The target was an ANTAR domain-containing protein from Streptomyces, or possibly one domain of it, and the binder was a 122-residue nanobody.

Target sequence: MEVGQLKHALASHEVVDQAIGVIVATGHMSPGESFDVLREVSMHTNIKLRHVAELVIEWGRTGNLCADVRHELDRRLAQRRAQGAASQPA

Starting nanobody: QVQLVESGGGLVQAGGSLRLSCAASGSTSSIKIMGWYRQAPGKQRELVAVITDDGDTNYADSVEGRSTISSDNAKNTVYLQLSSLKPEDTAVYYCNAAVPGRGGSFGFIDYWGQGTQVTVSS

Backbone model:
């Protein structure tokens, strides 16, 4: 693996990890569950995982997320909360 | 803002049935999940059943097969039908509604009713 390819792979992993952190902090779910949410949003919207992660990070900063991605994100979170009963409200 | 009012609790004999109702008012179109939780004396609050605005449901193992959650969207009301009741079902039952966060917030804001007592005698 060339150094340039390794640096690109590391940067991509960091972006997804940052998006996971946003979801963990605001969604009250494990890192693994948060990754599954990002992956499911990517699959249902046909947007690459890295780009979904970038959108989630930007949403965390600005509060702005396009309606299609926001709707799918909310749907995935609601479904997972309902299925797993994982988020106990305070 | 969402307000929740539970009703339908009371005293019932073991083996009996009861239907709880939760009427939502306020900004109800924003609700993505509604559910029922319960808390027995000296125990932590636990999930009983949930329903999403898409109609997906889930039940705690302790009540699966003995409970049904349903919604009447025209009335903004969610029901929990409990059957084959046992003394261990005795608890305060709370309605919950979850609304997606806004702005830089991600996840849900939870609203709670005041609770309704269910007491199952042997």
């Amino acid at each position: 693996m060339e150094v340039g390819q390794l640096k690109h792979a590391l940067a991509s992993h960091e972006v997804v990890d940052q998006a996971i952190g946003v979801i963990v902090a605001t969604g009250h779910m494990s890192p693994g569950e948060s990754f599954d949410v990002l992956r499911e949003v990517s699959m249902h919207t046909n947007i690459k995982l890295r780009h979904v992660a970038e959108l989630v990070i930007e949403w965390g900063r600005t509060g702005n997320l396009c309606a299609d991605v926001r709707h799918e994100l909310d749907r995935r979170l609601a479904q997972r909360r309902a299925q797993g009963a994982a988020s106990q409200p305070a | 803002q969402v307000q929740l009012v539970e009703s339908g609790g009371g005293l019932v004999q073991a083996g009996g049935s009861l239907r709880l109702s939760c009427a939502a008012s306020g900004s109800t179109s924003s609700i993505k999940i509604m559910g029922w939780y319960r808390q027995a004396p000296g125990k932590q609050r636990e999930l009983v059943a949930v329903i999403t605005d898409d109609g997906d449901t889930n039940y705690a193992d302790s009540v699966e097969g003995r409970s049904t959650i349903s919604s009447d969207n025209a009335k903004n009301t969610v029901y929990l039908q409990l059957s084959s009741l046992k003394p261990e079902d005795t608890a305060v039952y709370y309605c919950n509604a979850a609304v997606p966060g806004r702005g830089g917030s991600f996840g849900f804001i939870d609203y709670w009713g005041q609770g309704t007592q269910v007491t199952v005698s042997s």

The site was mostly helical. It took in the target's Ile23, Thr26, Gly27 and Trp59, a stretch from Arg70 to Gln83 that mixed charged and nonpolar side chains, and loop residues such as Pro89. Both chains are numbered sequentially, without an antibody numbering scheme.

Every structure and outcome described here was computed, not measured. Each mutant was made from, and compared with, the working design, meaning the best one so far.

## Mutant 1: Asp56Tyr and Asp110Pro

Asp56Tyr in CDR2, paired with Asp110Pro in CDR3, scored below the starting design. Asp56 had hydrogen-bonded to the target's Gln79, and Asp110 had formed a salt bridge with its Arg81. Both negative charges were removed and the mutant could not be placed reliably, so neither substitution could be singled out.

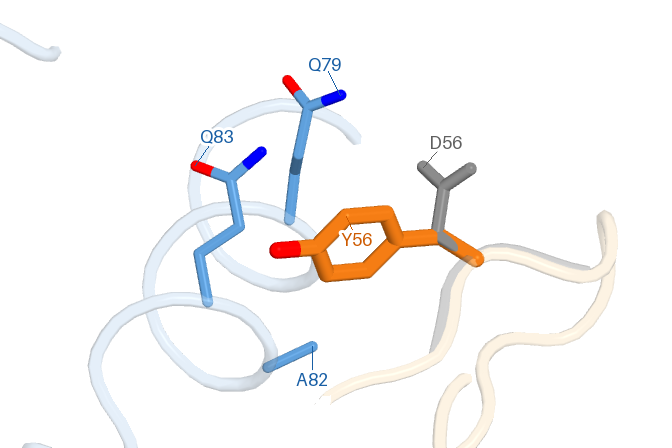
Asp56Tyr, laid onto the earlier pose, with the old side chain in gray, the new one in orange and the target's Gln79, Ala82 and Gln83 in blue. Each close-up shows one of several predicted models, with close polar atoms joined by dashes; the text follows the consensus of the predictions, so the two can differ.

## Mutant 2: Phe108Tyr

The predicted effect of Phe108Tyr in CDR3 was negative. The phenyl ring had rested against the target's Leu77 and Ala78. The new binding position was uncertain, but a hydroxyl may have been a poor fit for that nonpolar patch.

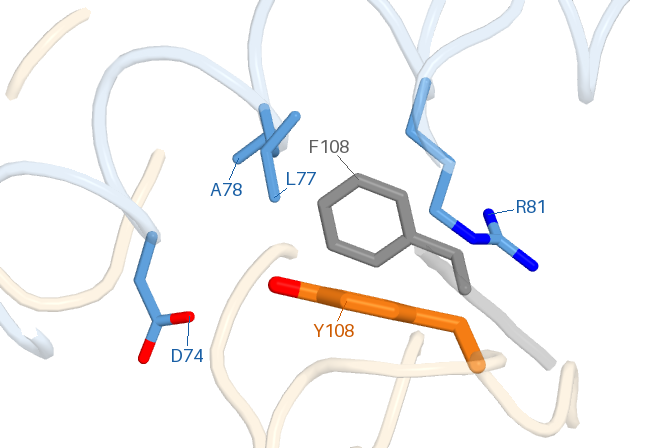
Phe108Tyr with the target's Asp74, Leu77, Ala78 and Arg81.

## Mutant 3: Phe108Gly

Phe108Gly was predicted to bind more weakly. Glycine left no side chain to cover the target's Leu77 and Ala78, and it probably loosened the loop too. No dependable model of the complex emerged.

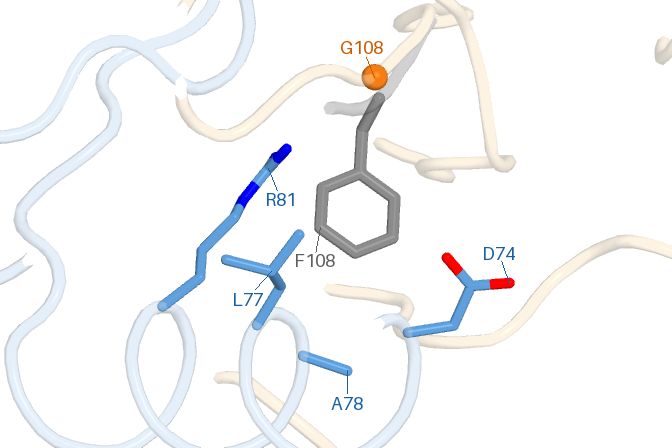
Phe108Gly, laid onto the earlier pose, near the target's Leu77 and Ala78.

## Mutant 4: Asn58Leu

In CDR2, Asn58Leu was computed to be unfavorable. Asparagine had lain against the target's Ala82 and Gln83 and hydrogen-bonded to their backbone. Leucine is similar in size but lacks the amide, a plausible cause of the decline, although the mutant's placement was unresolved.

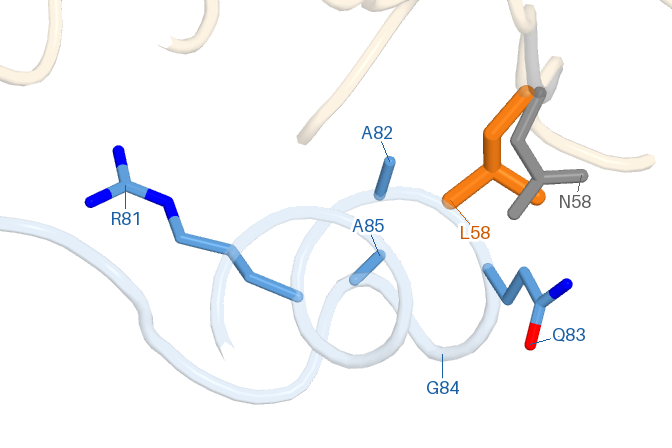
Asn58Leu, laid onto the earlier pose, near the target's Ala82 and Gln83.

## Mutant 5: Phe108Ile

With Phe108Ile, the nanobody was expected to be a weaker binder. Its position on the target was unclear. Isoleucine kept the site hydrophobic, which suggested that covering the target's Leu77 and Ala78 also took the reach or flat shape of a ring.

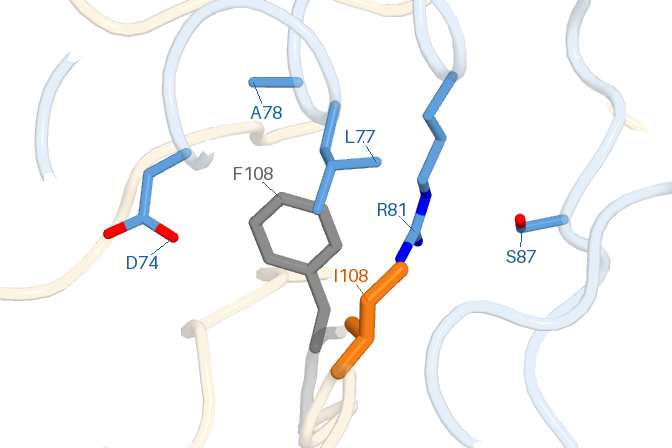
Phe108Ile, laid onto the earlier pose, near the target's Leu77, Ala78 and Arg81.

## Mutant 6: Ile33Asp and Phe106Gln

The combination of Ile33Asp in CDR1 and Phe106Gln in CDR3 scored below the working design. Ile33 had touched the target's Ala78 and Arg81, while Phe106 had sat among its Ile23, Thr26, Gly27, Trp59, Leu73 and Leu77. Both swaps put polar groups in place of hydrophobic ones, but no trustworthy complex was found, and their effects could not be separated.

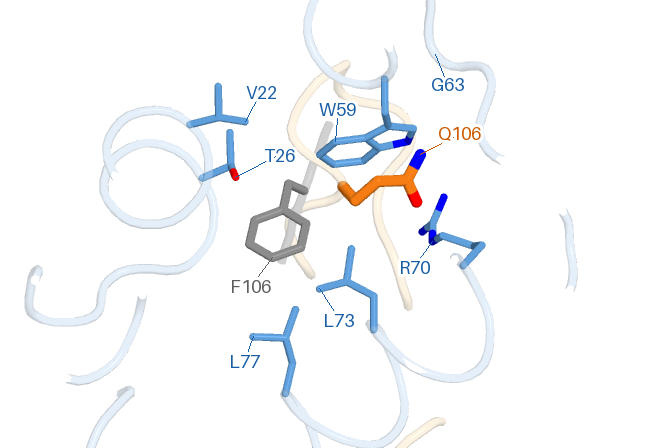
Phe106Gln, laid onto the earlier pose, near the target's Thr26, Trp59, Leu73 and Leu77.

## Mutant 7: Asn58Ile

Asn58Ile had a negative predicted effect. As with leucine, the binding position was uncertain, and the side chain could not hydrogen-bond to the backbone of the target's Ala82 and Gln83. Together, the two mutants pointed to a need for a polar group here.

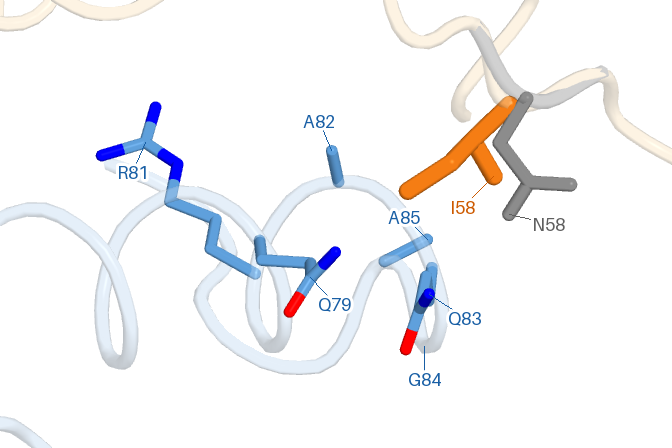
Asn58Ile, laid onto the earlier pose, near the target's Ala82 and Gln83.

## Mutant 8: Gly104Val and Phe106Leu

Gly104Val and Phe106Leu, both in CDR3, were together predicted to bind much more tightly, and this mutant became the working design. Gly104 had only grazed the target's Trp59 and Gly63, whereas valine leaned against Trp59. Leu106 kept the old ring's contacts except Leu73 and added a backbone-to-backbone hydrogen bond with the target's Thr26.

Elsewhere, the binder's Lys32 gained a hydrogen bond to the target's His71, and the backbone of its Ser105 gained one to Arg70. The loop appeared to be better seated, though neither substitution was tested alone.

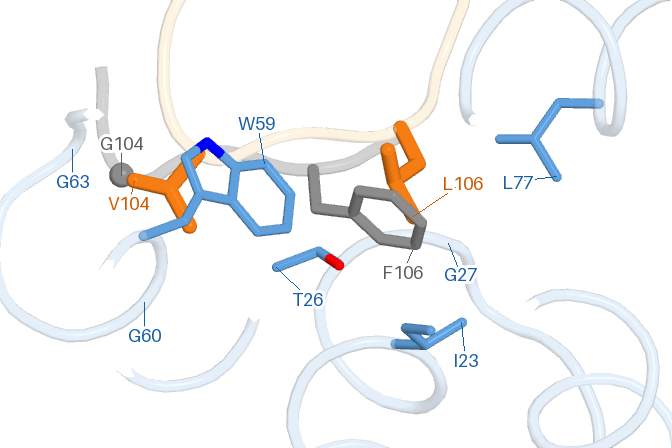
Gly104Val and Phe106Leu with the target's Ile23, Thr26, Gly27, Trp59 and Leu77.

## Mutant 9: Gly101Arg

Gly101Arg in CDR3 scored far below the new working design. Its backbone hydrogen bond to the target's Arg70 survived, but the nanobody shifted. The binder's Ile33 and Asn96 lost the target's Arg81, and its Asn58 lost the bond to Ala82. New contacts, from the binder's Lys32 to Asp74 and from its Ile33 and Thr52 to Gln79, apparently did not compensate. The contacts did not reveal why it moved.

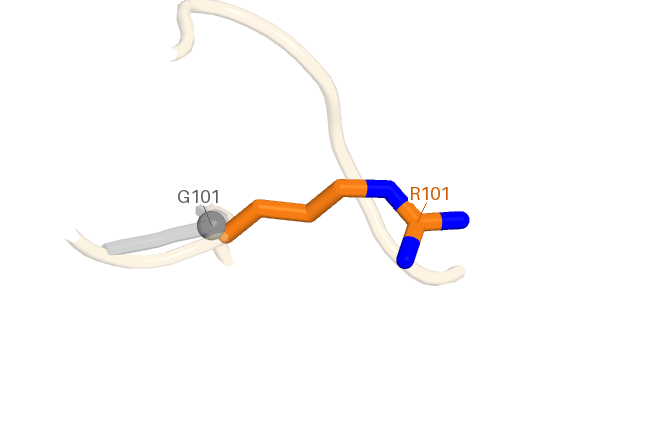
Gly101Arg, with no target residue close enough to be drawn.

## Mutant 10: Ile33Asp

On its own, Ile33Asp was computed to be strongly unfavorable. Aspartate formed a salt bridge with the target's Arg81 but gave up isoleucine's snug fit against Ala78 and Arg81. Because the binder's Asp110 already paired with that arginine, a second charge may have been worth less than the nonpolar cover it replaced.

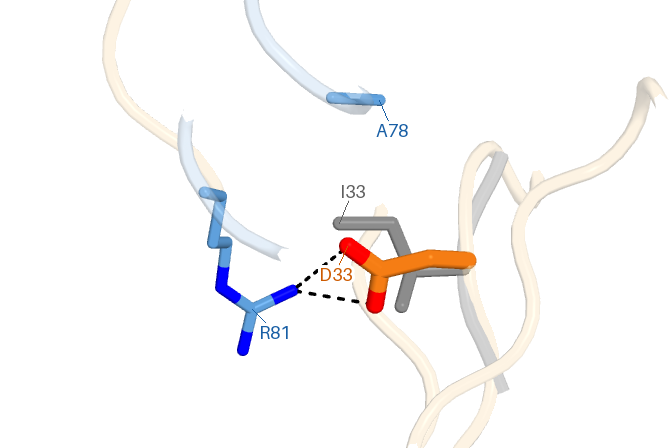
Ile33Asp with the target's Ala78 and Arg81.

## Mutant 11: Asp110Ser

The Asp110Ser mutant was expected to be a much weaker binder. In the working design, Asp110 paired with the target's Arg81 and also touched its Pro89. The mutant could not be positioned with confidence, but serine is short and neutral, so the missing salt bridge was the likely cause.

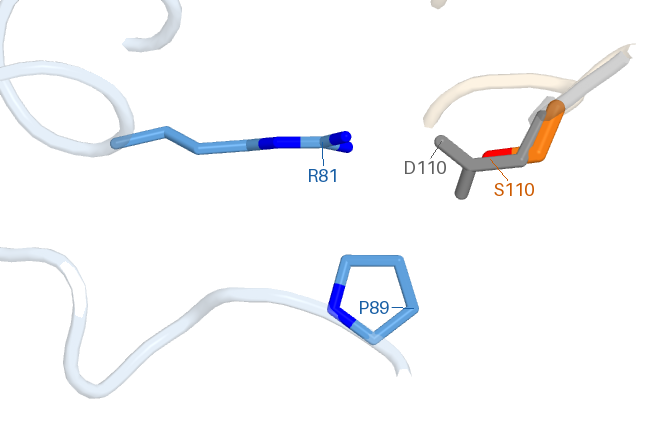
Asp110Ser, laid onto the earlier pose, near the target's Arg81 and Pro89.

## Mutant 12: Ile33Thr and Ser105Arg

Ile33Thr with Ser105Arg was predicted to bind more weakly. The smaller threonine only brushed the target's Ala78, while Arg105 kept the backbone bond to Arg70. The binder's Leu47 and Phe108 picked up contacts with Ala82 and Asp74, respectively, but its Asn58 and Asn96 lost their hydrogen bonds to Ala82 and Arg81. Thinner cover at position 33 may have contributed, though the pair left that open.

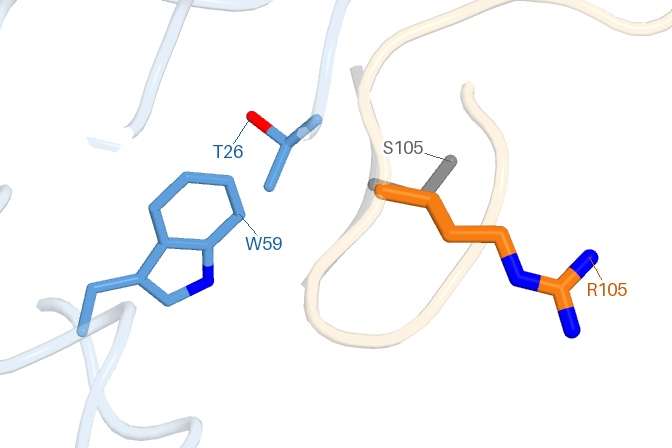
Ser105Arg with the target's Thr26 and Trp59.

## Mutant 13: Phe108Tyr

Repeated on the current working design, Phe108Tyr had a strongly negative predicted effect. Tyrosine traded the nonpolar contacts with the target's Leu77 and Ala78 for hydrogen bonds to the backbone of Asp74 and Ala78, and the binder's Thr52 also met Ala78. Helical backbone groups usually have partners already, so the new bonds probably repaid little of the loss.

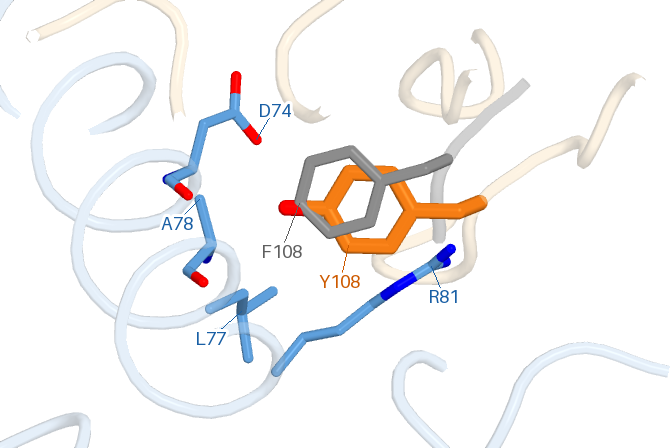
Phe108Tyr with the target's Asp74, Leu77, Ala78 and Arg81.

## Mutant 14: Leu106Glu

Leu106Glu scored far below the working design. Leucine had nestled among the target's Ile23, Thr26, Gly27, Trp59 and Leu77. No reliable placement emerged for the mutant, but stripping water from a charged group to bury it in that largely nonpolar pocket would likely be costly.

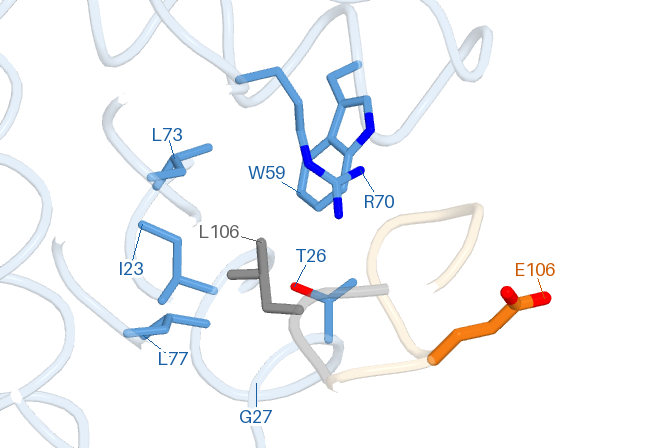
Leu106Glu, laid onto the earlier pose, near the target's Ile23, Thr26, Trp59 and Leu77.

## Mutant 15: Lys32Leu

Lys32Leu in CDR1 was computed to be favorable and was carried forward. Lysine's hydrogen bond to the target's His71 gave way to leucine lying against Asp74, Arg75 and Ala78. Even charged residues have carbon stems that a hydrophobic side chain can cover, and removing a positive charge near Arg75 may also have helped.

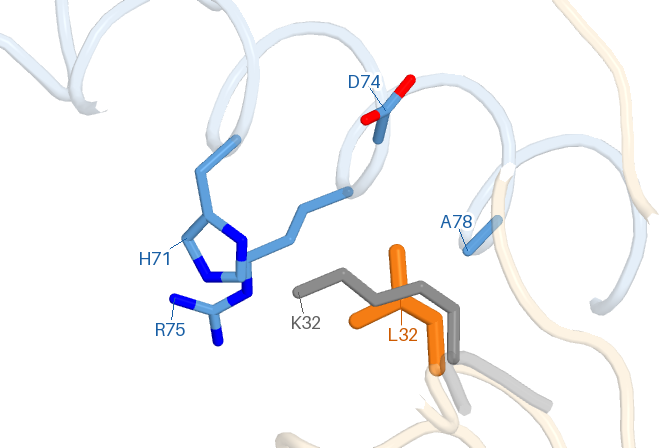
Lys32Leu with the target's His71, Asp74, Arg75 and Ala78.

## Mutant 16: Gly101Arg

Added to the design carrying Leu32, Gly101Arg was predicted to bind more tightly and was kept. Arginine retained glycine's backbone hydrogen bond to the target's Arg70 and added no contact, so the contacts did not explain the gain. This mutant differed from mutant 9 only at position 32. Perhaps the extra positive charge was tolerated once the lysine was gone.

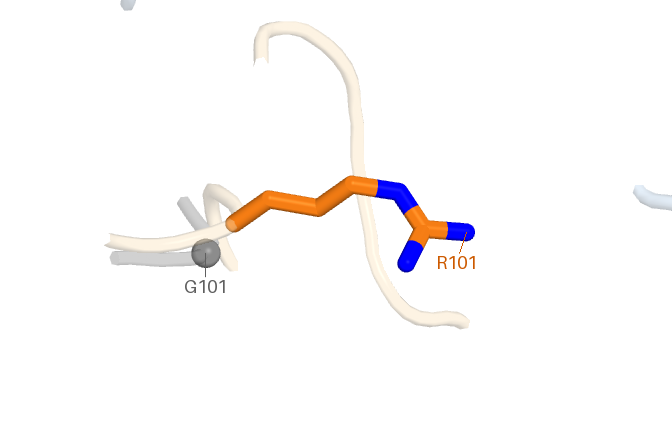
Gly101Arg, with no target residue near enough to be shown.

## The resulting design

Mutant 16 was the best overall, carrying Lys32Leu, Gly101Arg, Gly104Val and Phe106Leu. It scored far above the starting nanobody, and its interface was predicted with confidence.

Final sequence: QVQLVESGGGLVQAGGSLRLSCAASGSTSSILIMGWYRQAPGKQRELVAVITDDGDTNYADSVEGRSTISSDNAKNTVYLQLSSLKPEDTAVYYCNAAVPRRGVSLGFIDYWGQGTQVTVSS

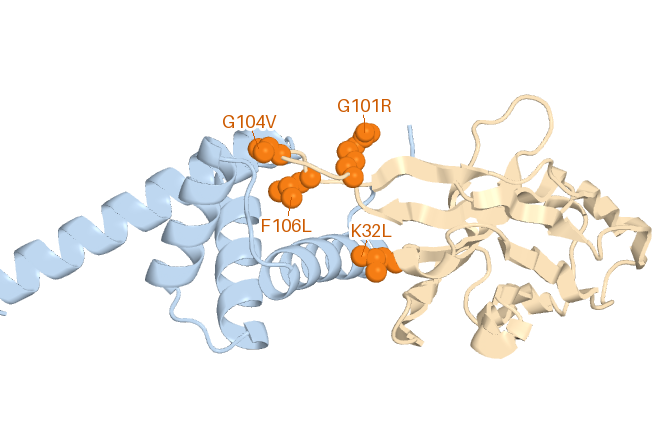
The whole final complex, with the target in pale blue, the binder in pale orange and the side chains that differ from the start as orange spheres.

## What this target wants from a binder

The predictions favored hydrophobic CDR3 side chains against the target's nonpolar surfaces. Leu106 filled the pocket around Ile23, Thr26, Trp59 and Leu77, and its companion Val104 covered Trp59. On the target's Leu77 and Ala78, Phe108 was preferred to tyrosine, isoleucine and glycine. In CDR1, the models favored nonpolar Leu32 and Ile33 around the target's Ala78.

Polar contacts completed the modelled interface. The binder's Asp110 and Asn96 held the target's Arg81, Asn58 bonded to the backbone of Ala82, and the CDR3 backbone engaged Arg70. The binder's Asp53 and Asp54 paired with Arg75 and its Asp56 bonded to Gln79, although none of these aspartates was tested alone.

The predictions argued against a negative charge at binder position 33 or 106, a hydrophobic replacement for Asn58, and removing the charge at 110. They also disfavored trading nonpolar contact for a new salt bridge or hydrogen bond at 33 or 108. Arginine at 101 was favored only when position 32 held leucine in place of lysine.